Our target is an ABM domain-containing protein from a Poribacteria bacterium.

Target sequence: MSQYGTFYVVTAKHGVRPNRLKKFLLTEWFTALQSASGCLDVELWESQRSRGRYLVCELWESQEIYLQNSEKLWNEEKKDVFEKLNLYGTIQSN

Starting minibinder: RSAIREVFEAIERYALRRDNRRELREREIRDDAGVTIRMLEELPDDVVVYEARYPAPDGSTLVVIVEVDYRTRRSTLLDVEVER

Folding the sequences together gives this model.
């Protein structure tokens, strides 16, 4: 079984201090991800040029586990945390 | 293995070597994982800015701007973007 890595960029909304988004990501967002079965690791990286822009990297046991458990995490188990992100930042849509 | 770690491993393997720095002035290079590196700018005090691109399995590309300081041998994430 191959581990599965995924990533996305989160940018602080206008008027939100970058450190506020960073703190939310490192505490509430990461705690939620770490609670999900099959999430092996999470990392946060900061842009030095674009203040308030962060890269989140997730590592999961497999793609199948990611698809199942990430959806359950954000739509059910930690929906409040997912919705709270909108107070701080925007995930780059693709 | 995370995309960003693949990028920094590529920078360490290729861009930090003086011989490869000379090659990167003239052309981009690509490693075994498909990470490409090209030089964007040479700055004073032995500092170079590179663009690295990581092709993700889902078809997106992680674009990373990295500053390499050859005196300290440190690499810094200057910026990051996701493209499709």
């Amino acid at each position: 079984m191959s581990q599965y890595g995924t990533f996305y960029v989160v940018t602080a909304k206008h008027g939100v201090r970058p450190n506020r988004l960073k703190k939310f990501l490192l505490t509430e967002w990461f705690t939620a991800l770490q609670s999900a079965s099959g999430c092996l690791d999470v990392e946060l990286w900061e842009s030095q040029r674009s203040r308030g822009r962060y890269l989140v990297c997730e590592l999961w046991e497999s793609q199948e586990i990611y698809l199942q458990n990430s959806e359950k995490l954000w739509n059910e188990e930690k929906k409040d945390v997912f919705e709270k992100l909108n107070l701080y930042g925007t995930i780059q849509s693709n | 293995r995370s995309a960003i770690r693949e990028v920094f491993e590529a920078i360490e393997r290729y861009a930090l070597r003086r011989d490869n720095r000379r090659e990167l002035r003239e052309r981009e290079i690509r490693d075994d994982a498909g990470v490409t590196i090209r030089m964007l700018e040479e700055l004073p005090d032995d500092v170079v800015v590179y663009e690295a691109r990581y092709p993700a399995p889902d078809g997106s590309t992680l674009v990373v701007i990295v500053e390499v300081d050859y005196r300290t041998r440190r690499s810094t994430l200057l910026d990051v973007e996701v493209e499709r």

Every structure and every effect on binding that we discuss is predicted by computer, and none is measured.

## E83H

We begin on strand 5 of the binder, where E83 only grazes the target's N94, and change it to histidine. Predicted affinity is lower than for the starting design, which remains the current lead. The variant has no reliable predicted placement on the target, and so faint an original contact doesn't explain why.

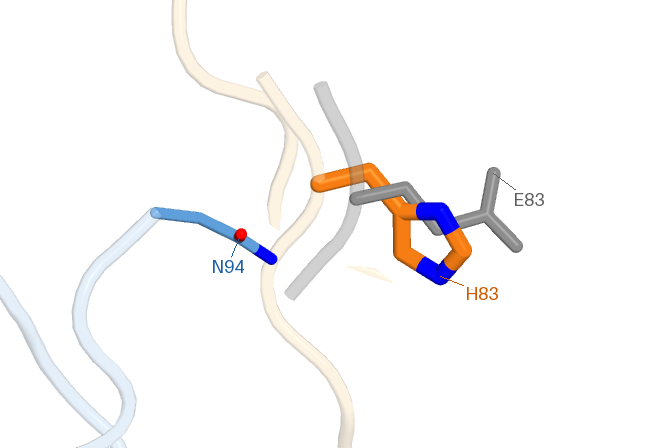
E83H beside target N94, with the old side chain in gray, the new one in orange and the target in blue. These views use one predicted model apiece and draw its polar contacts as dashes; the text counts only contacts that most of the models share.

## F8Y

Over on helix 1, the binder's F8 rests against the target's W45, and F8Y adds a hydroxyl to its ring. The result is lower predicted affinity. The binding geometry becomes uncertain, but a reasonable guess is that this contact has little room for an extra polar group.

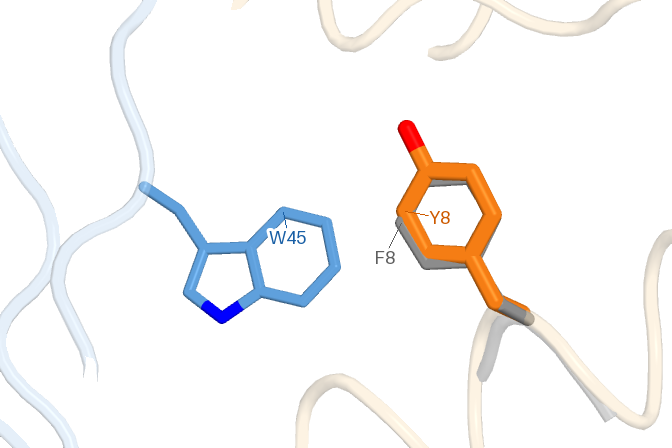
F8Y shown with target W45.

## L78R

L78, on binder strand 5, hydrogen bonds through its backbone to target S47 and to the backbones of Q48 and R49, and it also lies against R49. With arginine here, predicted affinity drops. No dependable pose emerges. Arginine could make the same backbone bonds, so the likelier trouble is a positive charge next to the target's own R49.

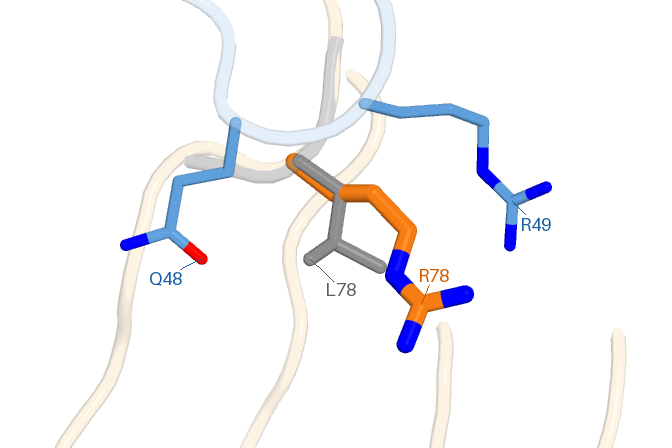
L78R alongside target Q48 and R49.

## A56V

On binder strand 3, A56 touches the ring of target F7. Valine keeps the position hydrophobic and adds two methyl groups. Predicted affinity is much lower, and the complex cannot be modelled with confidence. Perhaps alanine already fills the space beside that ring.

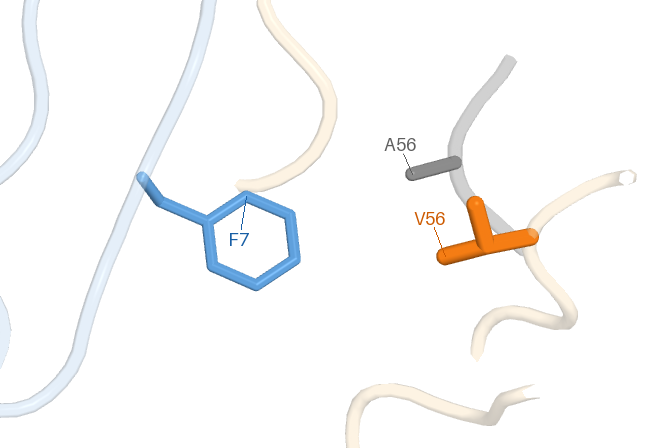
A56V next to target F7.

## A56E

Now the same alanine against target F7 becomes glutamate, which is longer, flexible and charged. Again predicted affinity falls sharply, with no trustworthy pose. Since a hydrophobic and a charged replacement both do badly, size is probably the shared problem, and burying a charge may add to it.

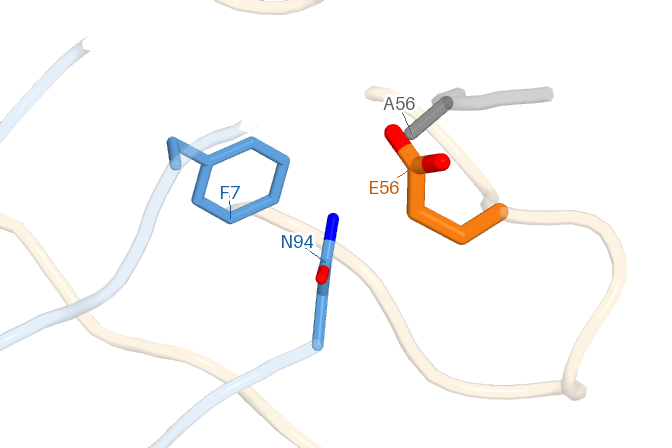
A56E with target F7 and N94.

## L62E

The binder's L62 reaches from strand 4 to target F7 and L55, and this variant puts glutamate in its place. Predicted affinity comes out far lower. We have no firm structure to inspect, but a carboxylate would presumably give up water here and find no polar partner in those two side chains.

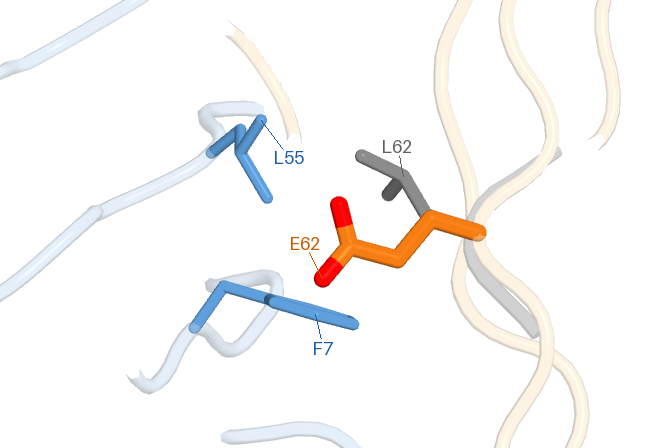
L62E laid onto the earlier design's pose, with target F7 and L55.

## E81K

Back on binder strand 5, E81 makes only glancing contact with target V9 and Q92. Lysine reverses its charge. This lowers predicted affinity and leaves the binder's placement in doubt. Those light contacts offer little explanation, though repulsion from the target's nearby R53 is a possibility.

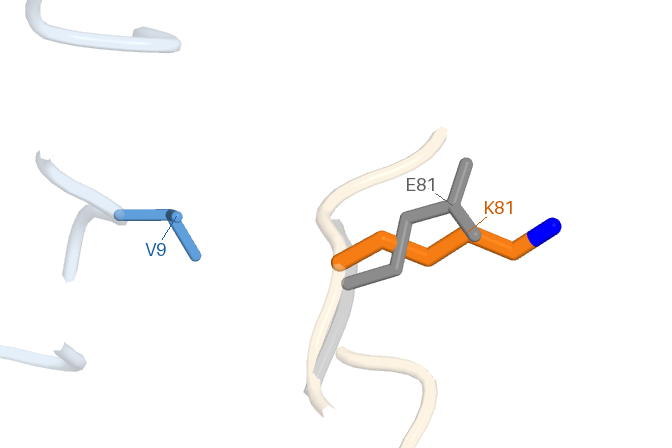
E81K near target V9.

## R5S

R5, on binder helix 1, lies along target E43 and forms a salt bridge with it. What happens with serine? Predicted affinity goes down. The short, neutral side chain hardly reaches E43, so the likely cost is the lost charge pair and the packing that comes with it.

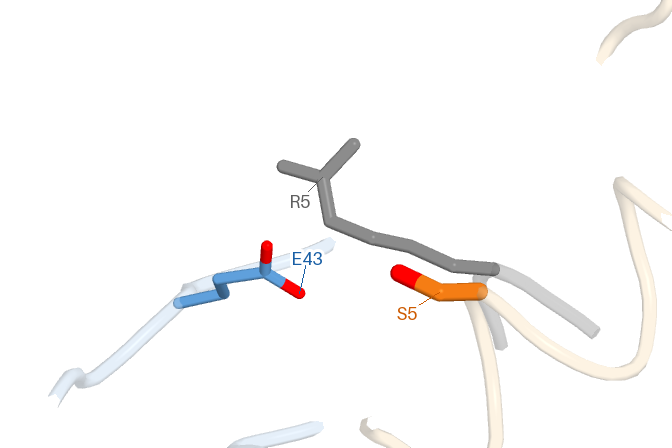
R5S with target E43.

## L62W

We return to the binder's L62, against target F7 and L55, and try tryptophan. The variant has much lower predicted affinity and no convincing pose. The big ring probably doesn't fit. Taken with L62E, this suggests that the site needs both hydrophobic character and moderate size.

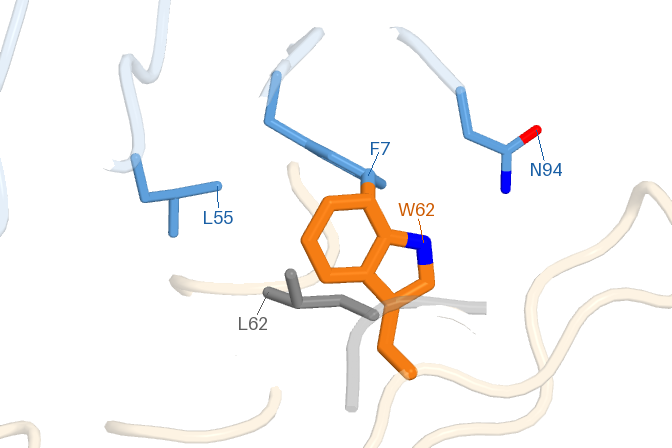
L62W shown with target F7, L55 and N94.

## F8S

Here the binder's F8, the helix 1 partner of target W45, becomes a small polar serine. Predicted affinity is far below that of the current lead. The pose is unresolved, but removing the ring would be expected to leave W45 without its hydrophobic cover.

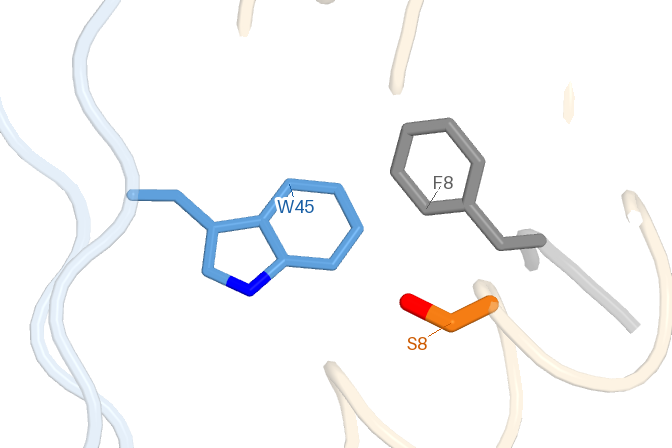
F8S beside target W45.

## F8L

Leucine at the same position swaps the ring facing target W45 for an aliphatic side chain. Predicted affinity is lower, though the loss is smaller than with serine. Once more the geometry is uncertain. Across the three mutations, it seems that hydrophobic bulk does part of the job and a plain phenyl ring does it best.

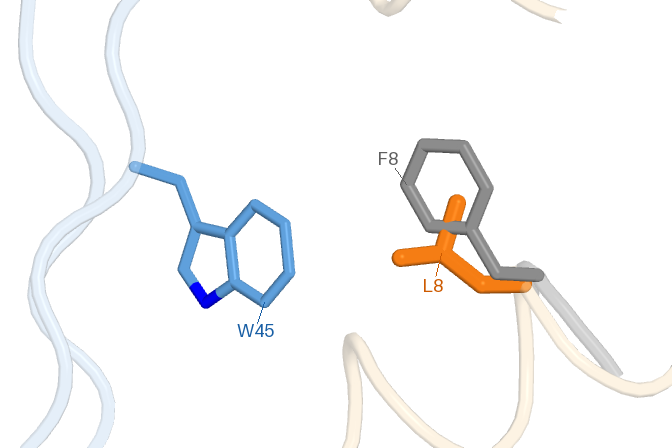
F8L next to target W45.

## E81Y

The binder's E81, which just brushes target V9 and Q92, now becomes tyrosine. Predicted affinity is essentially unchanged, so the starting design is still the current lead. The new ring settles against target R53, while the backbone of binder V80 loses its hydrogen bond to that same arginine. The gain and the loss may simply cancel.

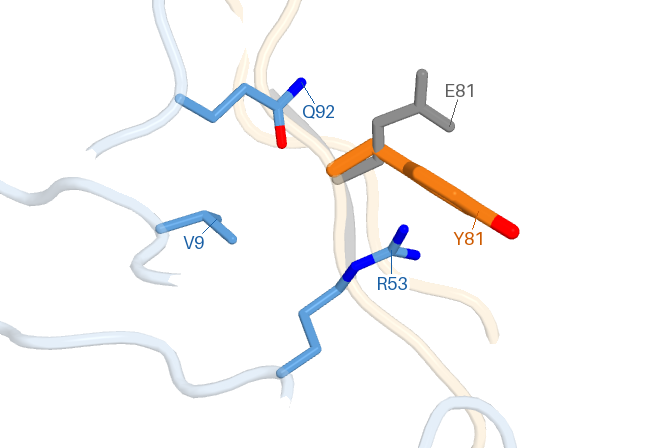
E81Y with target V9, R53 and Q92.

## S2T

S2 sits in the loop before binder helix 1, in marginal contact with target E43 and C57. Threonine keeps its hydroxyl and adds a methyl. Predicted affinity is higher, and this variant becomes the current lead.

T2 hydrogen bonds to E43 and nestles against C57, although binder V80 stops packing against target R53. Threonine likely suits this spot because it offers a polar group to the glutamate and a nonpolar surface to the cysteine.

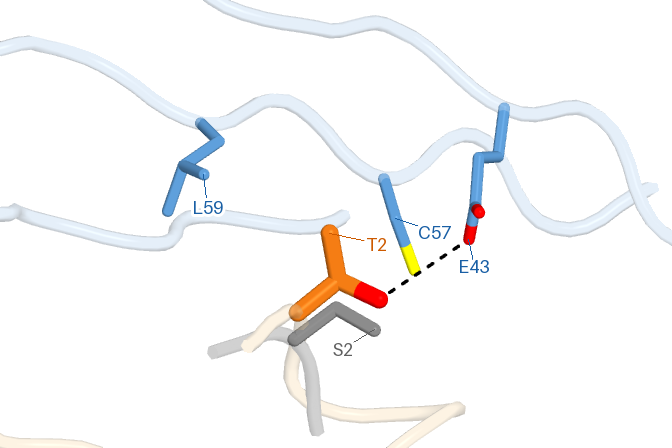
S2T shown with target E43, C57 and L59.

## I4W

With T2 in place, we turn to I4 on binder helix 1, which contacts target W45, L55 and C57. Changing it to tryptophan brings a steep fall in predicted affinity. The binder can no longer be placed reliably. Isoleucine probably fits this hydrophobic patch closely, so a much larger ring would push the helix away.

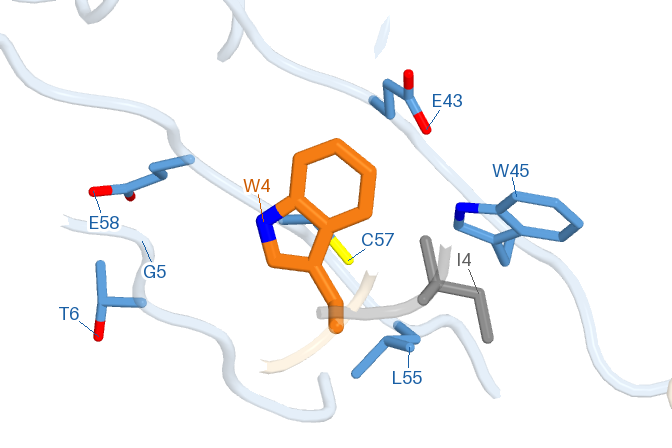
I4W with nearby target residues, including E43, W45, L55 and C57.

## R1M

The binder's first residue, R1, lies in a loop and skims target Q3 and L59. Methionine removes the side chain's charge and keeps much of its length. Predicted affinity rises, so R1M joins S2T in the current lead. M1 touches the same residues just as lightly, and the contacts don't account for the gain.

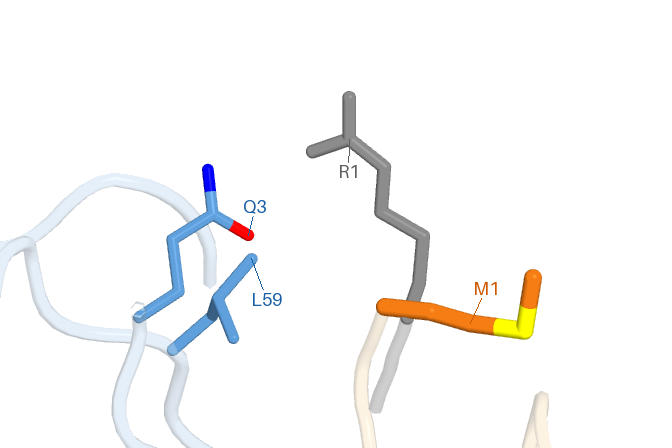
R1M near target Q3 and L59.

## D79E

D79, on binder strand 5, hydrogen bonds to target S47 and S50 and forms a salt bridge with R53. Glutamate extends it by one methylene. This gives higher predicted affinity, and the current lead takes on D79E as well.

E79 keeps the same partners, and elsewhere binder T76 now leans against target Q48. The extra reach may let the strand sit more comfortably along the target's loop while preserving the polar network.

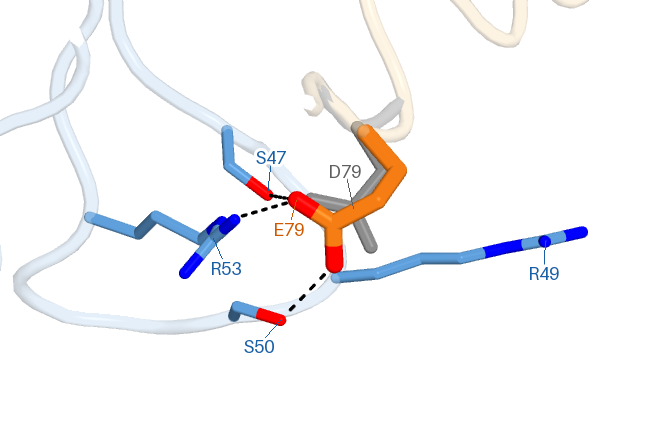
D79E with target S47, R49, S50 and R53.

## L77I

In the current lead, L77 on strand 5 pairs with target Q48 by backbone hydrogen bonding. Isoleucine moves the side chain's branch closer to the backbone. Predicted affinity is lower, so leucine stays. I77 keeps the pairing and even adds packing against target W45, so the contacts leave this loss unexplained. An added contact need not mean a better design.

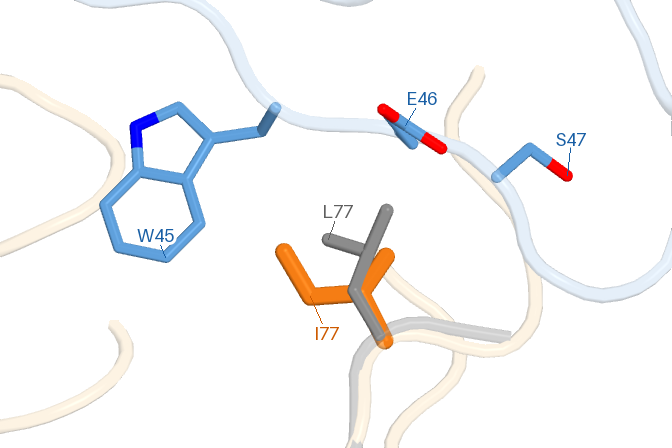
L77I alongside target W45, E46 and S47.

## The resulting design

The best design overall carries R1M, S2T and D79E. Its predicted affinity is much higher than that of the starting design, and its interface is modelled with confidence.

Final sequence: MTAIREVFEAIERYALRRDNRRELREREIRDDAGVTIRMLEELPDDVVVYEARYPAPDGSTLVVIVEVDYRTRRSTLLEVEVER

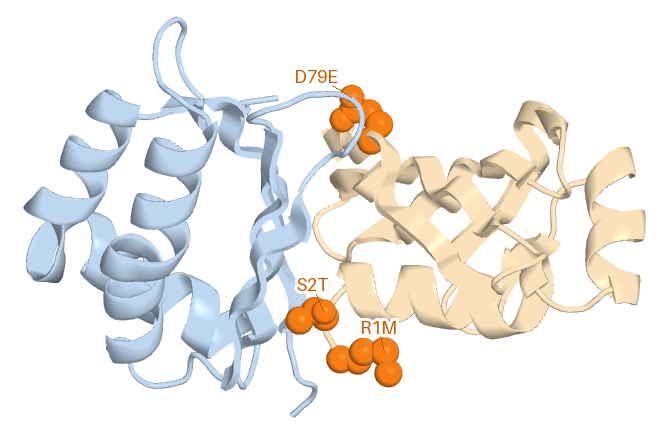
The whole final complex, with the target in pale blue, the binder in pale orange and the side chains that differ from the start as orange spheres.

So what does this target want from a binder? The predictions favor closely fitted hydrophobic side chains over its strands. On the binder, that means I4 against target W45, L55 and C57, a phenylalanine at position 8 against W45, a small A56 against F7, and a medium-sized L62 against F7 and L55. Every large loss in predicted affinity comes from one of these four positions.

Around that core, the predictions favor matched polar partners. Binder L77 and L78 pair their backbones with the target's loop at Q48 and R49, and leucine is preferred to the alternative tried at each. At binder position 79, glutamate serves target S47, S50 and R53 better than aspartate does. Binder E81 also forms a salt bridge with R53 in the final model, although tyrosine does about as well there in the starting design. Target E43 is best met by the binder's T2 and R5, and methionine is favored over arginine at position 1, for reasons that remain unclear.

The predictions argue against extra bulk at binder positions 4, 56 and 62, charge in the hydrophobic core, and any of the tested departures from F8. They also disfavor giving up the R5 salt bridge, putting histidine at 83, and placing positive side chains at 78 or 81, near the target's arginines.